The target is a bacterial sirohydrochlorin cobaltochelatase.

Its sequence is: MIPLIMTAFGTTSDALATYAHLDGMIRKNCPGDEIIWAYSSRRVTRELQRRENTSAIHLEEALGQFLARGISRVVVQSLHLFPGTEFHRLHAITRQSGLDCAIGLPLFTTPEDYDELGRILQPIVPPRPEQAILVLGHGTNHPVWTAYYSLEKILRRTFGDRLFVGVVEKSPDSSHLVDEIADAGYTEVGIIPLFLVNGMHYRRDIIGDGPATWLSRLRKRGIAGSCINHGLGLLPGVAELIVNHISAARGNLLPAS

We start from this 63-residue minibinder: MSPFLRRLFLEQLALFERLYADGGEEAARLRRKIRRDVREFIERVDRLGEAEAAEQEAAEEEQ

Structure prediction before any mutation:
């Protein structure tokens, strides 16, 4: 038996319920597999452990437990969105583990993954030409920031020029995107958070009461803004995308690394 | 950088460059920025090792 470790950034908010939802959906599609969850963020893991939540586990600890049980091969599935800093860290951890790890790629790594996001989003994007669609992610200092531009190009094949991709922090710089949307003449914006789970950035940077939030900045330009109130993890089709990555990773174990 | 991560990194870059091949001056500026950022990232990884570089980048992004 080859156990499966699901690894995600983690959260200290009630968005932890999204991980439980995904776990249920993944177990339906991977019957009989031993499945555990590990969080890659040191800050989030320390905070959960500090709150005396003993269920919180770090990836290194999870790998060490399997090694101690005499298990030599595992699948480690990333739940990060793009192959950035956290994915490189995951790879480094697995190389040092003493286990033969097959690594499942982040949700949006290949052009096929980007096309699949388009299909996942299509039922929730109404055909209203006066509404811009704003896909709004975290942003990064990692060179993978190009992924946000690639995603916009690919999604525009389905949704047209009314779709925009931006970020709340770092690169790519999205500081003038509200003005660009307004100058294009859109009177409405629907925001789709590009996070697996909606955490503090969603509440603080997108929908909060502060004058600098994305909803507030849109409103100041006379644009009616709305935002989906959950992350990608609750959208139909996302669990299936993850299962497909798990299956691809399992296929790489024979003869693995 | 491991061959696995290097290949994945180059595939991401190649996708971006293919999608933005016809983009005029703005695309040229972005291509120059990404080539610089890639060079600096690779130099940092080679100097510090993958685990150490990844921890440094993660600390910067968790804020």
């Amino acid at each position: 038996m080859i156990p499966l470790i699901m690894t995600a950034f983690g959260t200290t908010s009630d968005a932890l319920a999204t991980y439980a939802h995904l776990d249920g959906m993944i177990r339906k599609n991977c019957p009989g597999d031993e499945i555990i969850w590990a969080y890659s963020s040191r800050r989030v893991t320390r905070e959960l452990q500090r709150r005396e939540n003993t269920s919180a586990i770090h990836l290194e600890e999870a790998l060490g437990q399997f090694l101690a049980r005499g298990i030599s091969r595992v699948v480690v599935q990333s739940l990060h969105l793009f192959p950035g800093t956290e994915f490189h860290r995951l790879h480094a951890i697995t190389r040092q583990s003493g286990l033969d790890c097959a690594i499942g790629l982040p949700l949006f790594t290949t052009p096929e993954d980007y096309d699949e996001l388009g299909r996942i989003l299509q039922p929730i994007v109404p055909p209203r030409p006066e509404q811009a669609i704003l896909v709004l992610g975290h942003g990064t200092n990692h060179p993978v920031w190009t992924a946000y531009y690639s995603l916009e190009k690919i999604l525009r094949r389905t949704f047209g020029d009314r779709l925009f991709v931006g970020v709340v922090e770092k690169s790519p710089d999205s500081s003038h995107l509200v003005d660009e949307i307004a100058d294009a003449g859109y009177t409405e914006v629907g925001i789709i958070p590009l996070f697996l789970v909606n955490g503090m950035h969603y509440r603080r940077d997108i929908i909060g009461d502060g004058p600098a939030t994305w909803l507030s900045r849109l409103r100041k330009r006379g644009i009616a803004g709305s935002c989906i109130n959950h992350g990608l993890g609750l959208l139909p089709g996302v669990a299936e995308l993850i299962v497909n990555h798990i299956s691809a990773a399992r296929g790489n174990l024979l003869p693995a690394s | 950088m491991s061959p696995f991560l290097r290949r994945l990194f180059l595939e991401q870059l190649a996708l971006f460059e293919r999608l933005y091949a016809d983009g005029g001056e703005e695309a040229a500026r972005l291509r120059r920025k990404i080539r610089r950022d890639v060079r600096e990232f690779i130099e940092r990884v080679d100097r510090l090792g993958e685990a150490e570089a990844a921890e440094q980048e993660a600390a910067e992004e968790e804020q």

Nothing here rests on measurement; every structure and every effect on binding is predicted.

Our first mutant carries Leu8Met, in the binder's first helix, and in the prediction it appears inconsequential for binding. The leucine rests against Pro83, Phe87 and Thr109 of the target. Methionine lets go of Thr109 but keeps the others, so a flexible nonpolar side chain of similar size seems to serve equally well. The starting design remains the parent, our best design so far.

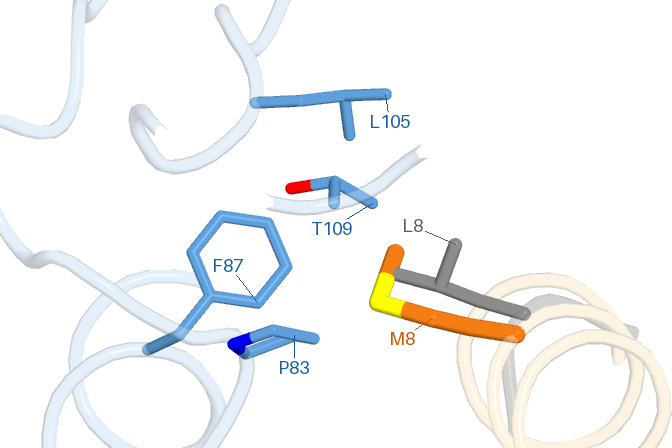
Leu8Met, with the old side chain in gray, the new one in orange, and target residues Pro83, Phe87, Leu105 and Thr109 in blue. In every panel, a dashed line is a polar contact in that particular model; a bond that most other predictions lack is treated as absent in the text.

Further along that helix, Leu19Tyr is expected to lower affinity for the target. Leucine lies against the target's Ser150, Lys153 and Ile154. Tyrosine adds a hydrogen bond to target Arg157 but loses Ser150, and the binder's neighboring Tyr20 loses its bond to the backbone of target Tyr149. The larger ring probably fits less comfortably, and we keep leucine.

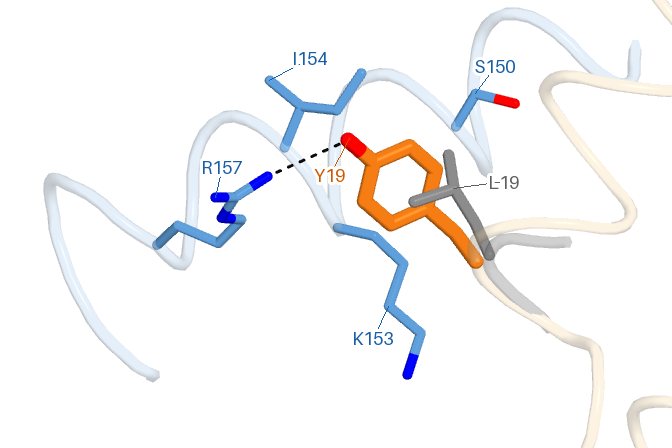
Leu19Tyr beside target residues Ser150, Lys153, Ile154 and Arg157.

With Leu30Tyr, in the second helix, predicted binding is impaired. Leucine touches both Trp145 and Tyr149 on the target. The new tyrosine stays against Tyr149 and hydrogen-bonds to it, but gives up the tryptophan. That polar bond apparently cannot repay the lost packing, so the parent stands.

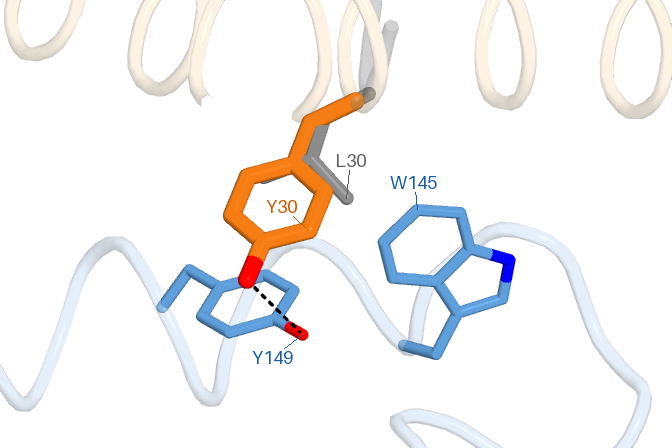
Leu30Tyr with the target's Trp145 and Tyr149.

Back in the first helix, the Leu5Ile mutant is predicted to bind about as strongly as the parent. Both isomers meet the target's Phe87, His88 and His91, so moving the side chain's branch point seems to matter little. We stay with leucine.

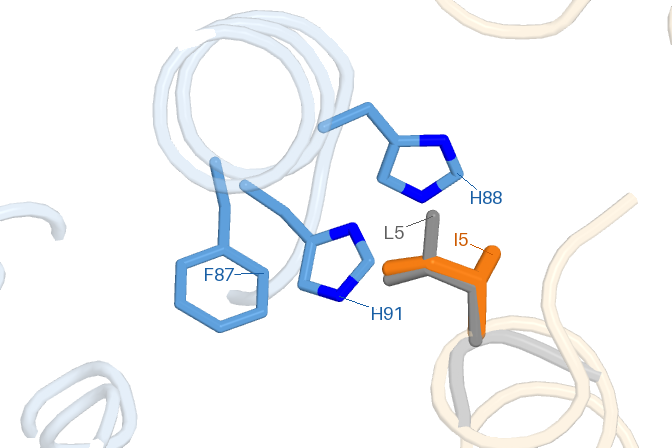
Leu5Ile near target residues Phe87, His88 and His91.

We check Lys33Leu, in the second helix, in silico, and it looks like a wash. Lysine lies against target Trp145, presumably through its hydrocarbon stem, and leucine keeps that contact. The positive charge seems dispensable, but the mutation is not carried forward.

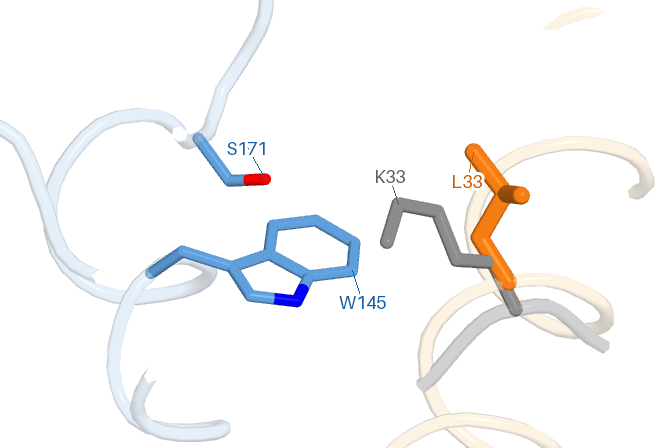
Lys33Leu with the target's Trp145 and Ser171.

Glu25Ala, also in the second helix, appears to make no real difference to modelled binding. Neither side chain has a lasting contact with the target, which likely explains the result. The parent is unchanged.

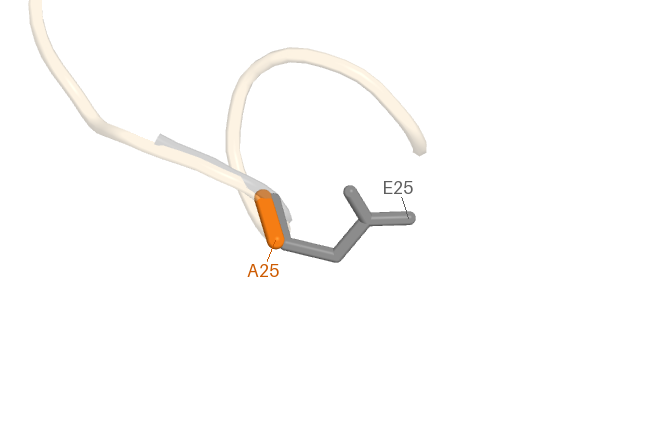
Glu25Ala, with no target residue close enough to be drawn.

Leu5Thr, in the binder's first helix, is expected to leave affinity intact. Threonine keeps target His88, loses Phe87, and trades packing against His91 for a hydrogen bond. The whole binder also shifts, bringing its Ser2 against target Arg95 while its third helix loses contacts with target Thr85 and Arg89. Gains and losses may cancel, and we retain leucine.

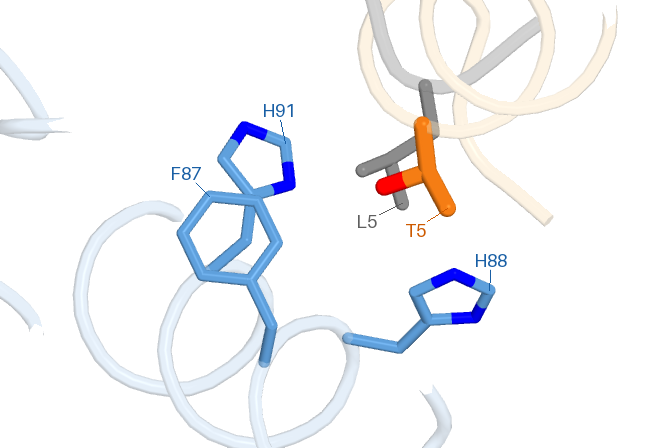
Leu5Thr beside target residues Phe87, His88 and His91.

Under Ala51Gly, in the third helix, computed binding is preserved. Alanine only grazes the target's Ala92 and Gln96, and glycine still brushes Ala92. There seems to be little here to lose, and the parent keeps its alanine.

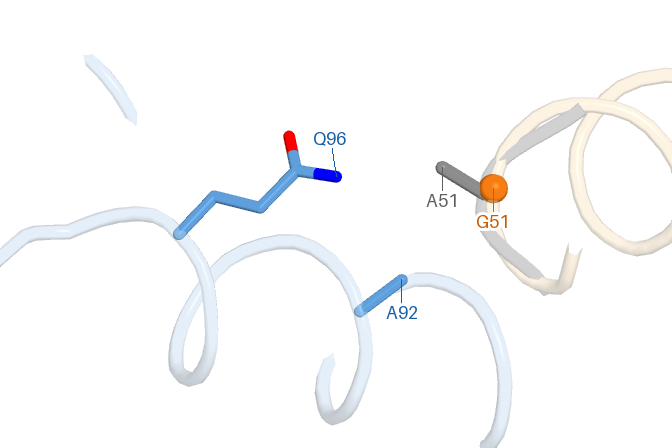
Ala51Gly with the target's Ala92 and Gln96.

Further down the third helix, the Ala58Trp mutant seems, by prediction, to bind about as well as the parent. Alanine merely skims the target's Thr85, Glu86 and Arg89, whereas tryptophan settles against Glu86 and Arg89 and reaches Ser40 and Ser41. Meanwhile, binder Glu61 loses its hydrogen bond to Thr85 and replaces binder Glu62 near the like-charged Glu86. That rearrangement may offset the added packing. We leave the mutation behind.

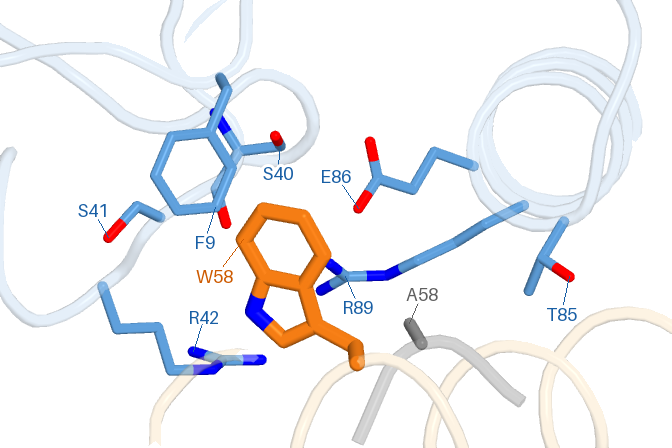
Ala58Trp among target residues including Ser40, Ser41, Thr85, Glu86 and Arg89.

We model Leu19Asp, in the first helix, and it looks like a large downgrade. Aspartate holds on to target Lys153 but loses Ser150 and Ile154. You might expect an acid to pair with that lysine, yet no salt bridge appears. Taken with the tyrosine mutant, this suggests that the site prefers a medium-sized nonpolar side chain. Leucine stays.

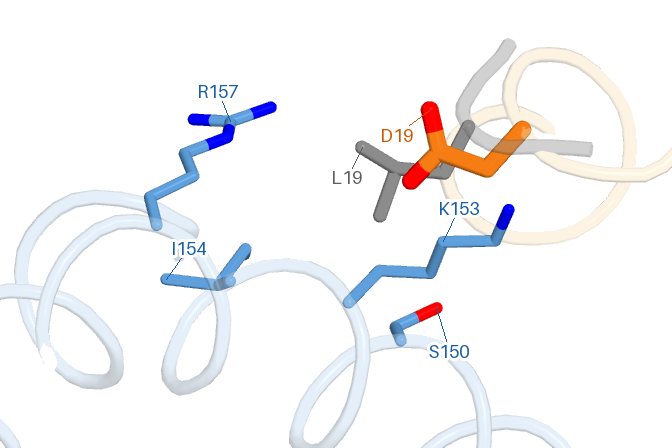
Leu19Asp with target residues Ser150, Lys153, Ile154 and Arg157.

One turn earlier, Phe16Glu appears severely detrimental to predicted binding. The phenyl ring sits against the target's Thr146 and Tyr149. Glutamate hydrogen-bonds to target Thr146 and Ser150 but abandons Tyr149, and binder Gln12 loses its hold on target Pro83 and Thr109. Burying a charge means stripping away its water, and the new bonds probably cover neither that cost nor the missing ring. We keep phenylalanine.

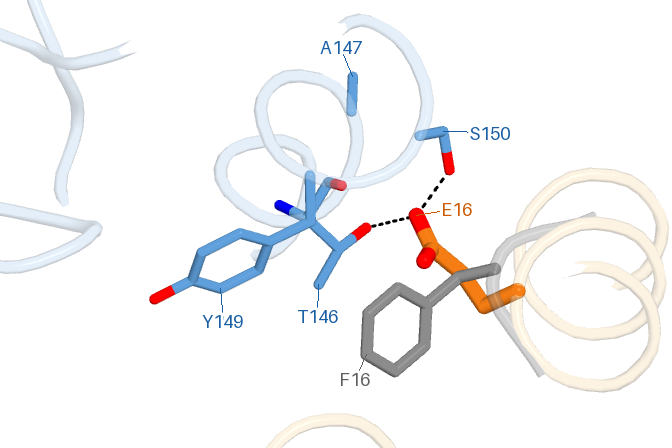
Phe16Glu beside the target's Thr146, Ala147, Tyr149 and Ser150.

Glu57Met, in the binder's third helix, is expected to raise affinity for the target. Glutamate leans on target Thr85, while methionine lies against His142 instead. A flexible, sulfur-containing side chain often suits an aromatic ring, and shedding an unpaired charge at the interface may also help. This mutant becomes the parent.

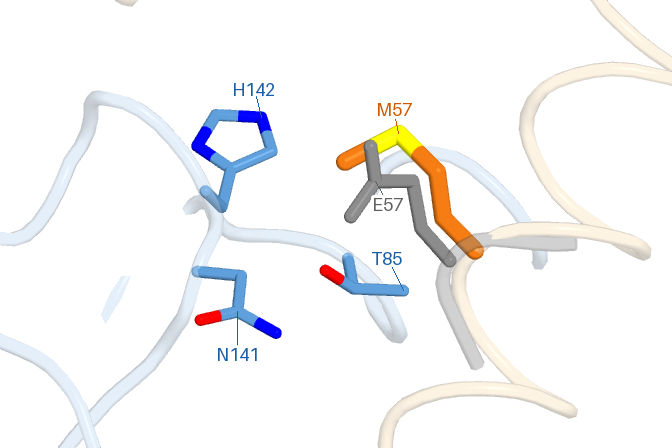
Glu57Met with target residues Thr85, Asn141 and His142.

When Phe41Thr is added in the second helix, predicted binding is improved. Phenylalanine spans the target's His88, His142 and Pro143, and threonine keeps only Pro143. But look at its neighbors in the binder: Met57 moves from His142 to His88, Phe9 gains His88, and Asp37 gains Pro143. Removing the bulky ring plausibly gives them room to settle. The parent now carries both Glu57Met and Phe41Thr.

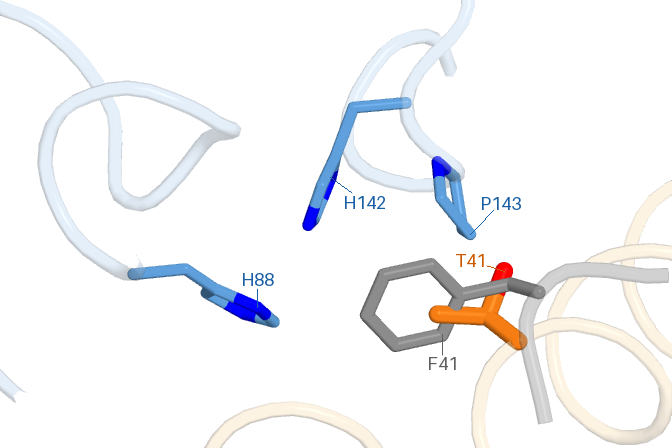
Phe41Thr near the target's His88, His142 and Pro143.

The Ala51Phe mutant, changed in the third helix, is predicted to bind about as strongly as this new parent. The ring makes firm contact with target Ala92 and Gln96, which alanine only brushes. Target His91 also swaps hydrogen-bond partners, from binder Glu50 to Ser2. Since neither shrinking nor enlarging position 51 matters much, it is probably peripheral, and alanine remains.

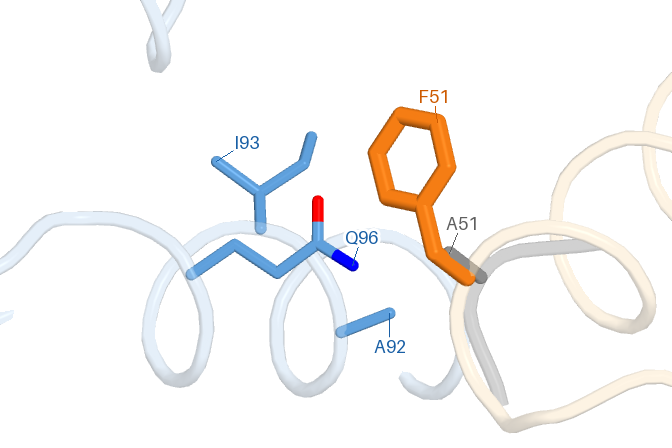
Ala51Phe with target residues Ala92, Ile93 and Gln96.

Checked in silico, Gln12Ser in the first helix looks like an even trade. Glutamine touches target Pro83 and hydrogen-bonds to the backbone of Thr109; serine loses both and scarcely reaches Thr146. Nearby, binder Leu5 regains target Phe87, and binder Leu8 exchanges target Pro83 for Leu105. These contacts do not clearly explain why the loss is tolerated. We keep glutamine.

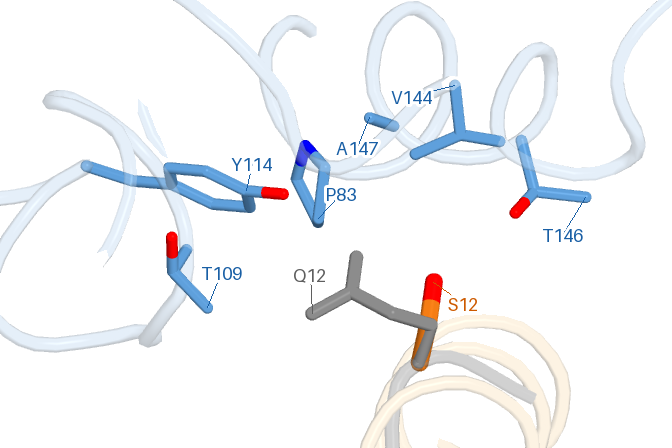
Gln12Ser among target residues including Pro83, Thr109, Tyr114 and Thr146.

So the best design overall carries Phe41Thr and Glu57Met. It is predicted to be a far better binder than our starting design, and its interface is modelled with confidence.

Its sequence is: MSPFLRRLFLEQLALFERLYADGGEEAARLRRKIRRDVRETIERVDRLGEAEAAEQMAAEEEQ

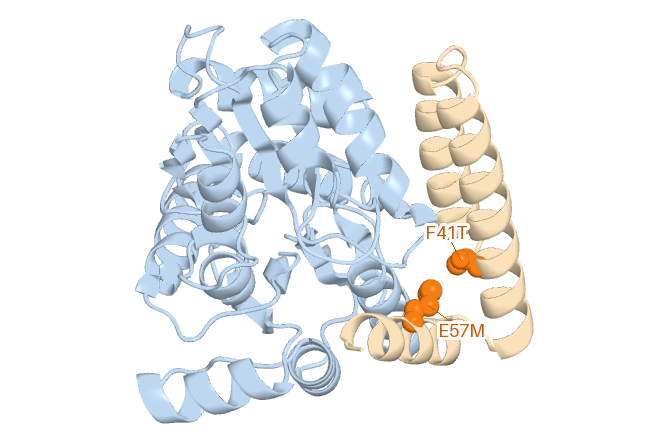
The final complex, with the target in pale blue, the binder in pale orange, and the side chains introduced by Phe41Thr and Glu57Met as orange spheres.

What, then, does this target want from a binder? Above all, the predictions favor well-fitted nonpolar packing along the target helix that includes Trp145 through Ile154. On the binder, that means an aromatic ring at 16 and leucine-sized aliphatic side chains at 19 and 30. Binder Phe4, Phe9, Leu15, Tyr20 and Ile34 extend the packing, and Asp37, Glu50, Glu55 and Glu61 add polar links, though no mutant tests these.

Around the target's His88, His142 and Pro143, the predictions favor methionine over glutamate at binder position 57 and, with that methionine present, a small threonine over phenylalanine at 41. Binder positions 5, 8, 12, 25, 33, 51 and 58 tolerate the mutations tried, and extra bulk at 51 or 58 brings more contact without a clear gain. What the predictions disfavor most is an acid at 16 or 19, followed by tyrosine at 19 or 30. At those positions, avoid giving up nonpolar packing, even for a new hydrogen bond.